Exploring side chains in a nanobody against a bacterial PIN domain

A phenylalanine on one helix of the target, a bacterial PIN domain-containing protein, was touched by every CDR loop of the starting nanobody. The rest of the site mixed aliphatic side chains with polar and charged ones.

Target sequence: MRKSIYLDINIVIDILDTNRPNSQSAKALLKHLSYENIKIVISEDMLSTIFYIVKNKQAVLEFFQLIQKRWLISPFGQDVIKEAIKLSLAKNLDFEDTAQCLCAKENGCMALITNDHRFYDCGIKQYTSDEALKNISTFH

Starting nanobody: EVQLVESGGGLVQPGRSLTLSCAASGFTIDDYIMGWYRQAPGKQRELVAAIFIDLPIYADSVKGRFTISRDNAKNSIYLQMNSLRPEDTALYYCAALSTGEFTFYWGQGTQVTVSS

Predicted starting complex, target first:
Amino acid sequence: MRKSIYLDINIVIDILDTNRPNSQSAKALLKHLSYENIKIVISEDMLSTIFYIVKNKQAVLEFFQLIQKRWLISPFGQDVIKEAIKLSLAKNLDFEDTAQCLCAKENGCMALITNDHRFYDCGIKQYTSDEALKNISTFH
Amino acid sequence: EVQLVESGGGLVQPGRSLTLSCAASGFTIDDYIMGWYRQAPGKQRELVAAIFIDLPIYADSVKGRFTISRDNAKNSIYLQMNSLRPEDTALYYCAALSTGEFTFYWGQGTQVTVSS
């Protein structure tokens, strides 16, 4: 079965925005994941966020057309949302981080990529973009 | 400043091949999503193929027949078009999408005509 890795929204933004400090490592990671035929998973809400932020709506839609052919764009679903709300209220967690982690777990992703060391830990292995590059062989 | 120049279009018979080229200047293609689009008379412009960080993507209608590639040293992309059909007749555009600014840059197009 093809292995999969979840990218948090900030990794996707790092790939898109060359001015961000982690842009080069995020792009390099994407290149290696594609070469190794590892499935990339993101959550459906990221499309809404990116579309809202970016002024050139046609260009954003063309980008979405490209990634939907190769990436798995997953909904959260009721169970992930319910659990993310519960945990966020009980533990004062970042809701988006919590929902992303639970989404990655529900999709059976072997790892979650984030450059935020404070990202919620739902029991899935986490790597920064640099760490993932150094450990690319473990994703086979 | 930013320029995309297509070449390689022409008139060919069905079943034959063509290679389109697009030379980019004013930017480095490494940092862009590069692609080929086409527009037939009376139809909307459509994606043919794109390449992002060595990841090629193809429209279903051309998959298996067309191949996109890039040569970073020449700052160029290519479209190898095999087994051409009359429905491939269109004006073919090179496009670059700046992901940081989400800005499209377009070439002027090169005509491909497939007829008996």

All structures and effects described here came from computation, not from experiment. Residues are numbered sequentially along each chain, not by an antibody scheme. Every substitution was made in the binder, and each candidate was built on the running best and compared with it.

Variant Phe52Leu + Phe102Met behaved as an improved binder in the prediction. In CDR2, Phe52 had rested against target Ile15, Leu30 and Phe63, whereas leucine only grazed Phe63, Ile67 and Trp71. In CDR3, Met102 gave up target Phe63 but kept Leu16, Val54, Ala59 and Val60, along with a backbone hydrogen bond to Asn56. Binder Ile33 left target Leu66, and binder Thr99 and Gly100 lost their hydrogen bonds to the Leu16 backbone. These losses did not explain the gain, and neither substitution could be credited alone. Both were carried forward.

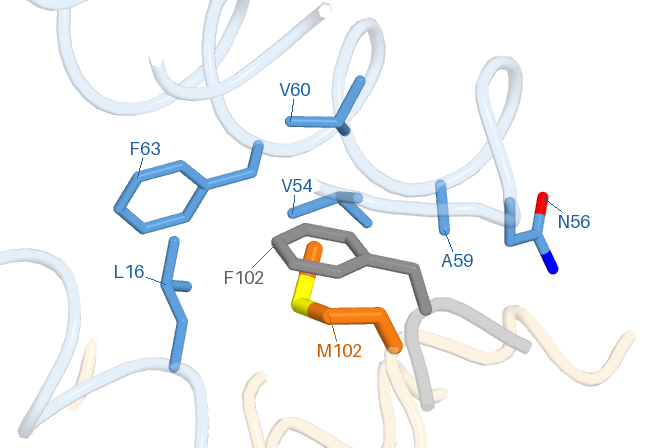
Phe102Met, with the old side chain in gray, the new one in orange, and target Leu16, Val54, Asn56, Ala59, Val60 and Phe63 in blue. Dashes in these pictures mark polar contacts in a single prediction; only those that persist from model to model count as bonds in the text.

Grafting Tyr58Ser onto the running best left its predicted grip on the target essentially unchanged. Either side chain at this CDR2 position merely brushed target Lys69, suggesting that the ring contributed little. Binder Leu52 gained contact with target Trp71, but the substitution was not kept.

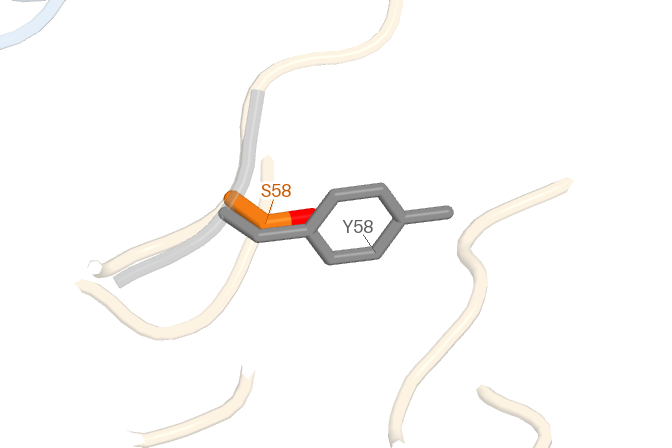
Tyr58Ser, with no target residue near enough to be drawn.

Scoring Ile53Val suggested poorer binding to the target. This CDR2 residue lay against target Leu30 and Lys31 both before and after. Valine is one carbon smaller and may have filled the same space less completely. Isoleucine stayed.

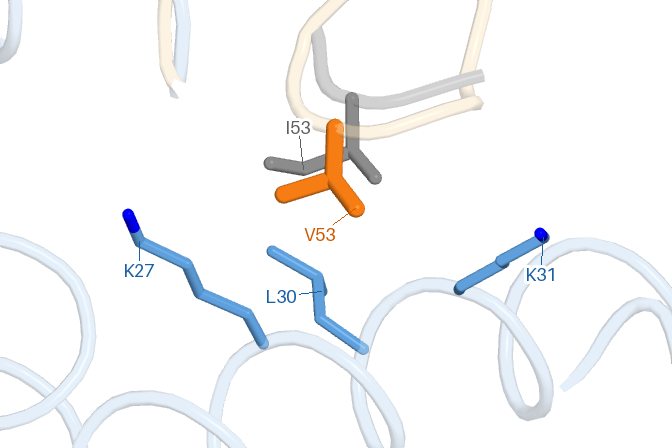
Ile53Val beside target Lys27, Leu30 and Lys31.

For Ile57Val, the computed verdict was beneficial. Valine preserved this CDR2 position's contacts with target Leu66, Lys69 and Arg70, and binder Leu52 now reached Leu66 as well. The shorter side chain perhaps let the loop settle more comfortably against the helix, so the same small trim had opposite effects at different positions. Val57 joined the running best.

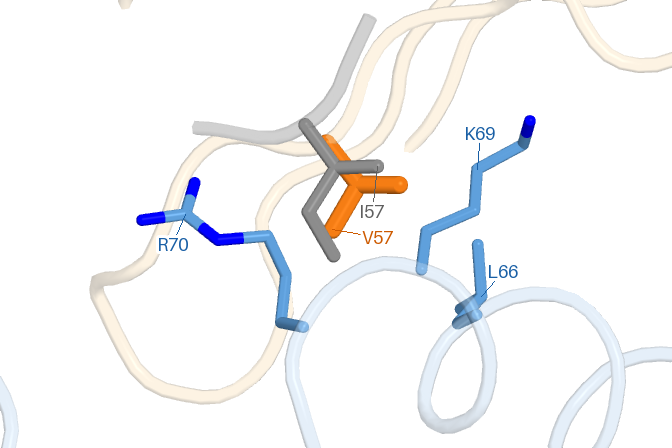
Ile57Val beside target Leu66, Lys69 and Arg70.

Leu97Trp made the modelled nanobody bind the target worse. Leucine in CDR3 had only skimmed target Ala59 and Phe63, while tryptophan pressed on Leu16 and Ala59 and hydrogen-bonded to the Leu16 backbone. Binder Arg45 gained a salt bridge to target Glu62, and binder Met102 reached Asp17. However, framework Tyr37 lost its hydrogen bond and packing with target Glu62, and framework Leu47 moved from Gln65 to Lys69. The bulky ring probably won its contacts by displacing better ones, and it was dropped.

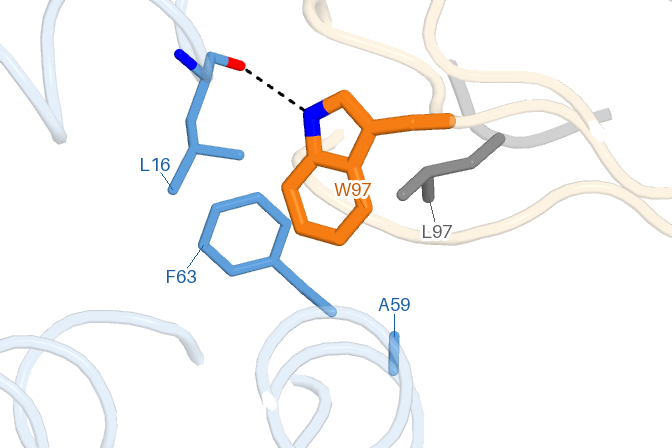
Leu97Trp beside target Leu16, Ala59 and Phe63.

Asp30Gln was expected to weaken binding. The CDR1 aspartate had formed a salt bridge with target Lys31, whereas neutral glutamine found no lasting partner. Binder Leu97 gained target Phe63, but binder Leu47 and Val57 lost Gln65 and Leu66, respectively. Removal of the charge pair was the likeliest cause, and Asp30 was retained.

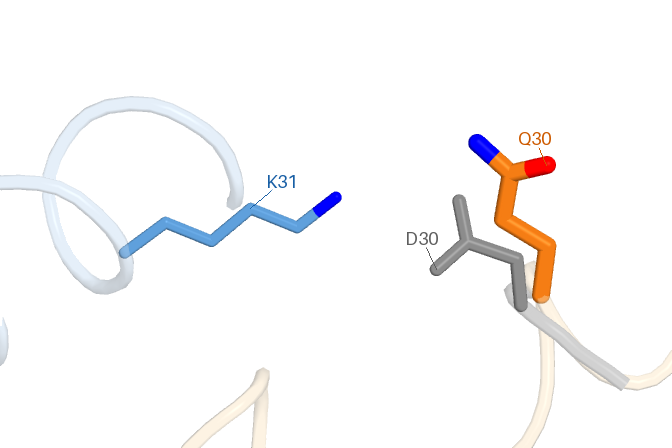
Asp30Gln beside target Lys31.

Variant Phe104Leu behaved as a better binder in the model. Leucine kept this CDR3 position's contacts with target Ala59 and Glu62 and added Gln58, while binder Leu97 settled onto target Ala59 and Phe63. A smaller, branched side chain may have fitted the helix more closely than the flat ring. This candidate became the running best.

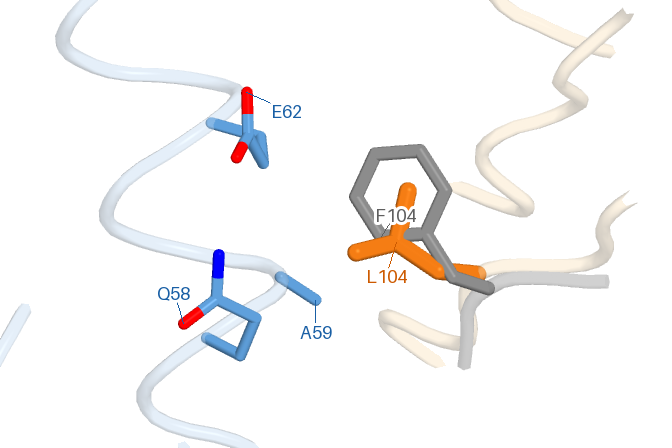
Phe104Leu beside target Gln58, Ala59 and Glu62.

Adding Glu101Arg to the running best loosened its predicted grip. Neither residue at this CDR3 position engaged the target consistently, and the only contact lost was between binder Leu52 and target Trp71. The contacts offered no clear explanation for the cost of reversing the charge. Glutamate remained.

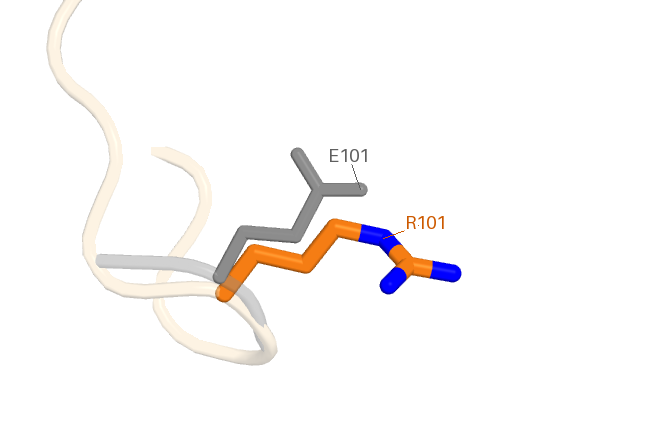
Glu101Arg, with no target residue close enough to appear.

Scoring Leu97Tyr suggested far poorer binding. Leucine had sat against target Ala59 and Phe63, and tyrosine exchanged Phe63 for Leu16. Binder Met102 came away from target Ala59 and Val60, and binder Val57 from Leu66. Like tryptophan, tyrosine seemed to unsettle other parts of the interface. Since it is the smaller of the two, shape or its polar hydroxyl may have mattered alongside bulk. Leu97 was kept.

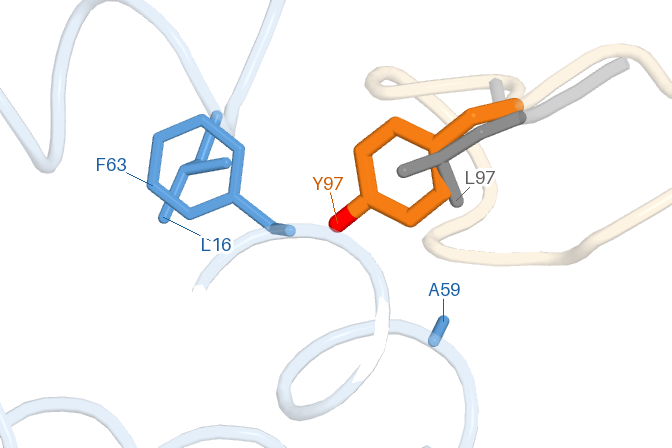
Leu97Tyr beside target Leu16, Ala59 and Phe63.

The computed verdict on Gly100Asp was detrimental. Glycine in CDR3 had lightly touched the target loop at Leu16, Asp17 and Thr18, while aspartate leaned on Thr18 and hydrogen-bonded to it. That bond may have been outweighed by placing a negative charge near target Asp17, or by losing glycine's backbone freedom. The candidate was set aside.

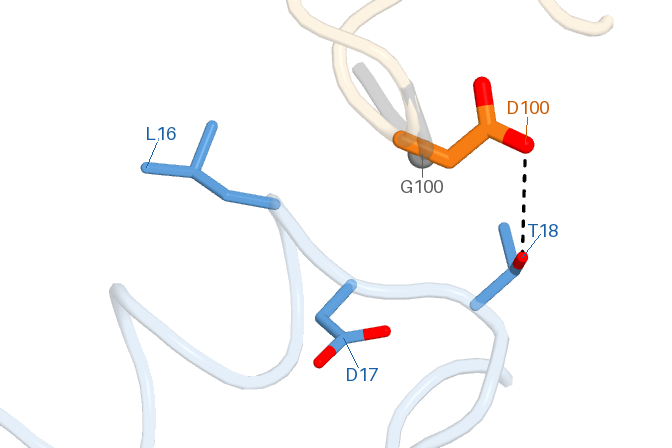
Gly100Asp beside target Leu16, Asp17 and Thr18.

Ile53Phe made the nanobody bind better in the prediction. Isoleucine had contacted target Leu30 and Lys31, whereas phenylalanine spanned Ile15, Lys27 and Leu30 and made a backbone hydrogen bond to Ser34. Binder Asp30 gained a backbone hydrogen bond to target Lys31, although binder Thr99 lost its bond to Lys27. Together with the valine result, this suggested a hydrophobic patch with room for a larger side chain. Phe53 was carried forward.

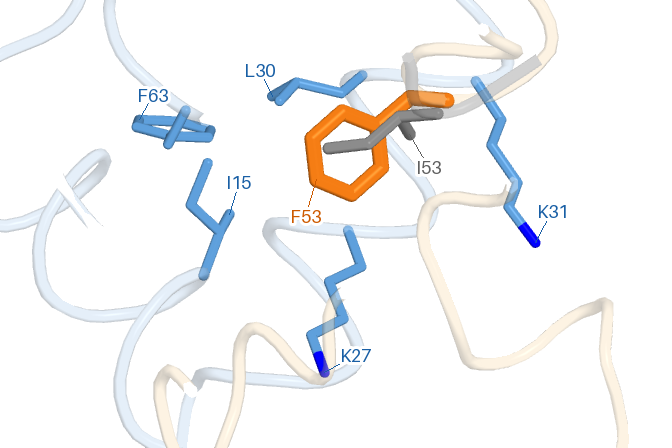
Ile53Phe among target Ile15, Lys27, Leu30, Lys31 and Phe63.

Asp54Gly + Leu104Phe was expected to leave binding about as it was. Glycine removed the contact between CDR2 position 54 and target Lys31, and the restored Phe104 held Ala59 and Glu62 but not Gln58. Binder Asp31 formed a salt bridge with target Lys31, possibly compensating for the missing aspartate. Other packing was reshuffled, with binder Leu52 replacing Val57 against target Arg70, for example. The individual effects could not be separated, and neither substitution was adopted.

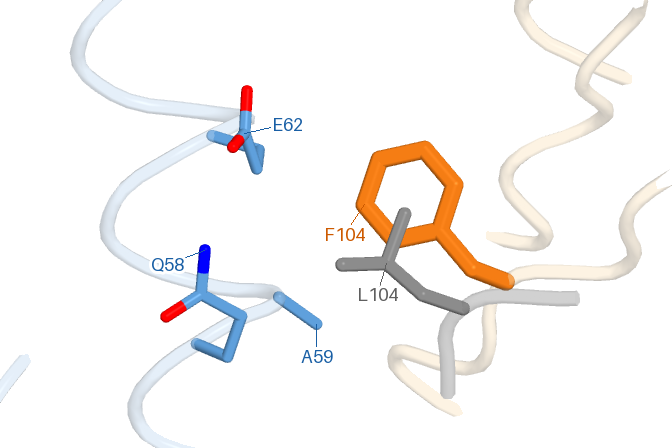
Leu104Phe beside target Gln58, Ala59 and Glu62.

Variant Ser98Asn was modelled as a binder equivalent to the running best. Neither small polar residue at this CDR3 position had a stable target partner. A new backbone hydrogen bond between binder Gly100 and target Thr18 may have offset packing lost elsewhere at target Lys27, Gln58 and Ala59. Serine stayed.

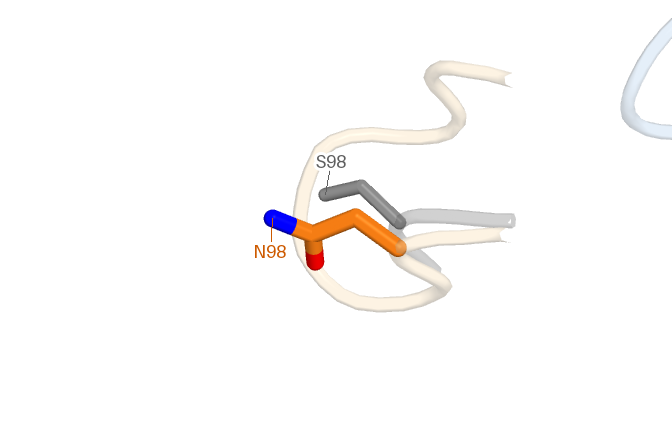
Ser98Asn, with no target residue within drawing range.

Grafting Pro56Gln + Val57Asp onto the running best greatly loosened its predicted grip. In CDR2, Pro56 had made a backbone hydrogen bond to target Arg70, while glutamine only grazed Leu66. Asp57 formed a salt bridge with target Lys69 but surrendered valine's packing against Leu66, Lys69 and Arg70. Among other shifts, binder Leu47 and Ala50 left target Leu66 as binder Ile33 reached it, and binder Asp30 lost its backbone bond to Lys31. The new charge pair apparently could not repay these losses, though this candidate alone could not divide the blame. Both substitutions were discarded.

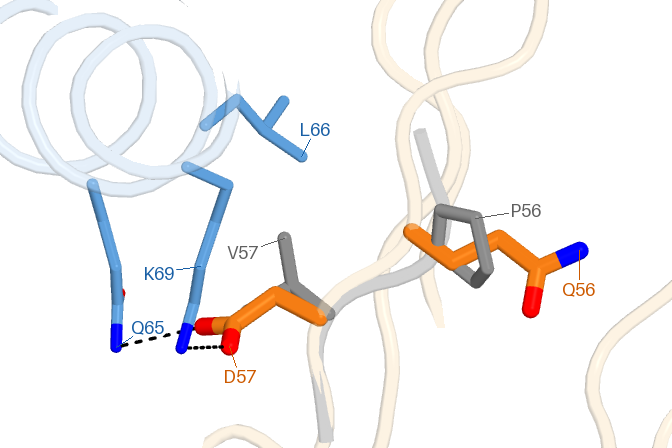
Pro56Gln + Val57Asp, with the old binder laid onto the new pose, beside target Gln65, Leu66 and Lys69.

Scoring Pro56Glu suggested much poorer binding. Proline's backbone hydrogen bond to target Arg70 disappeared, and glutamate hardly reached that arginine despite its opposite charge. Again binder Leu47 and Ala50 left target Leu66, and binder Asp30 lost its backbone bond to Lys31. New contacts, including a salt bridge from binder Asp31 to target Lys27, did not compensate. Because these losses recurred with Val57 intact, proline's rigid ring probably held CDR2 in a shape that suited the site. Proline was retained.

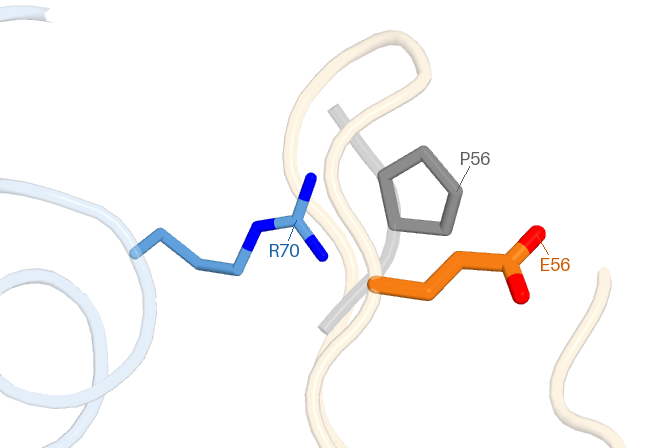
Pro56Glu beside target Arg70.

The best design overall carried Phe52Leu + Ile53Phe + Ile57Val + Phe102Met + Phe104Leu. It was predicted to bind far better than the starting nanobody, and its interface was modelled with confidence.

Final nanobody: EVQLVESGGGLVQPGRSLTLSCAASGFTIDDYIMGWYRQAPGKQRELVAAILFDLPVYADSVKGRFTISRDNAKNSIYLQMNSLRPEDTALYYCAALSTGEMTLYWGQGTQVTVSS

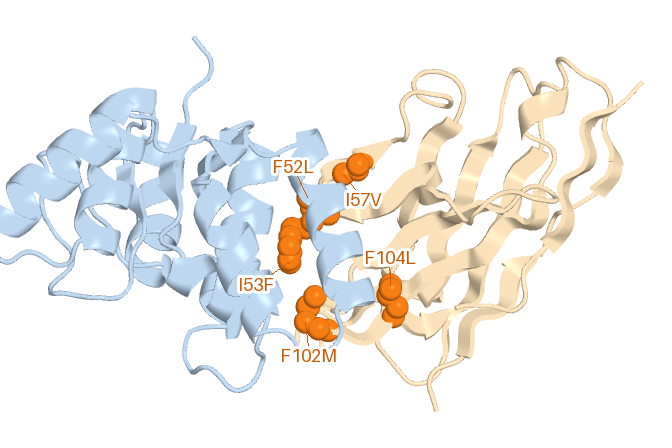
The whole final complex, with the target in pale blue, the binder in pale orange, and the side chains that differ from the start as orange spheres.

For this target, the predictions favored hydrophobic side chains sized to each patch. In binder CDR2, that meant an aromatic residue at 53 against target Ile15, Lys27 and Leu30, proline at 56 with its backbone bond to Arg70, and compact valine at 57 against Leu66, Lys69 and Arg70. In CDR3, it meant leucines at 97 and 104 along the target helix from Gln58 to Phe63. Binder Leu52 and Met102 were supported only as a pair. Polar contacts completed the interface, notably binder Asp30 with target Lys31 and framework Tyr37 with target Glu62, while binder positions 58 and 98 tolerated the changes tried. The predictions argued against aromatic rings at 97, a smaller side chain at 53, loss of the charge at 30, aspartate at 100, arginine at 101, and replacing Pro56.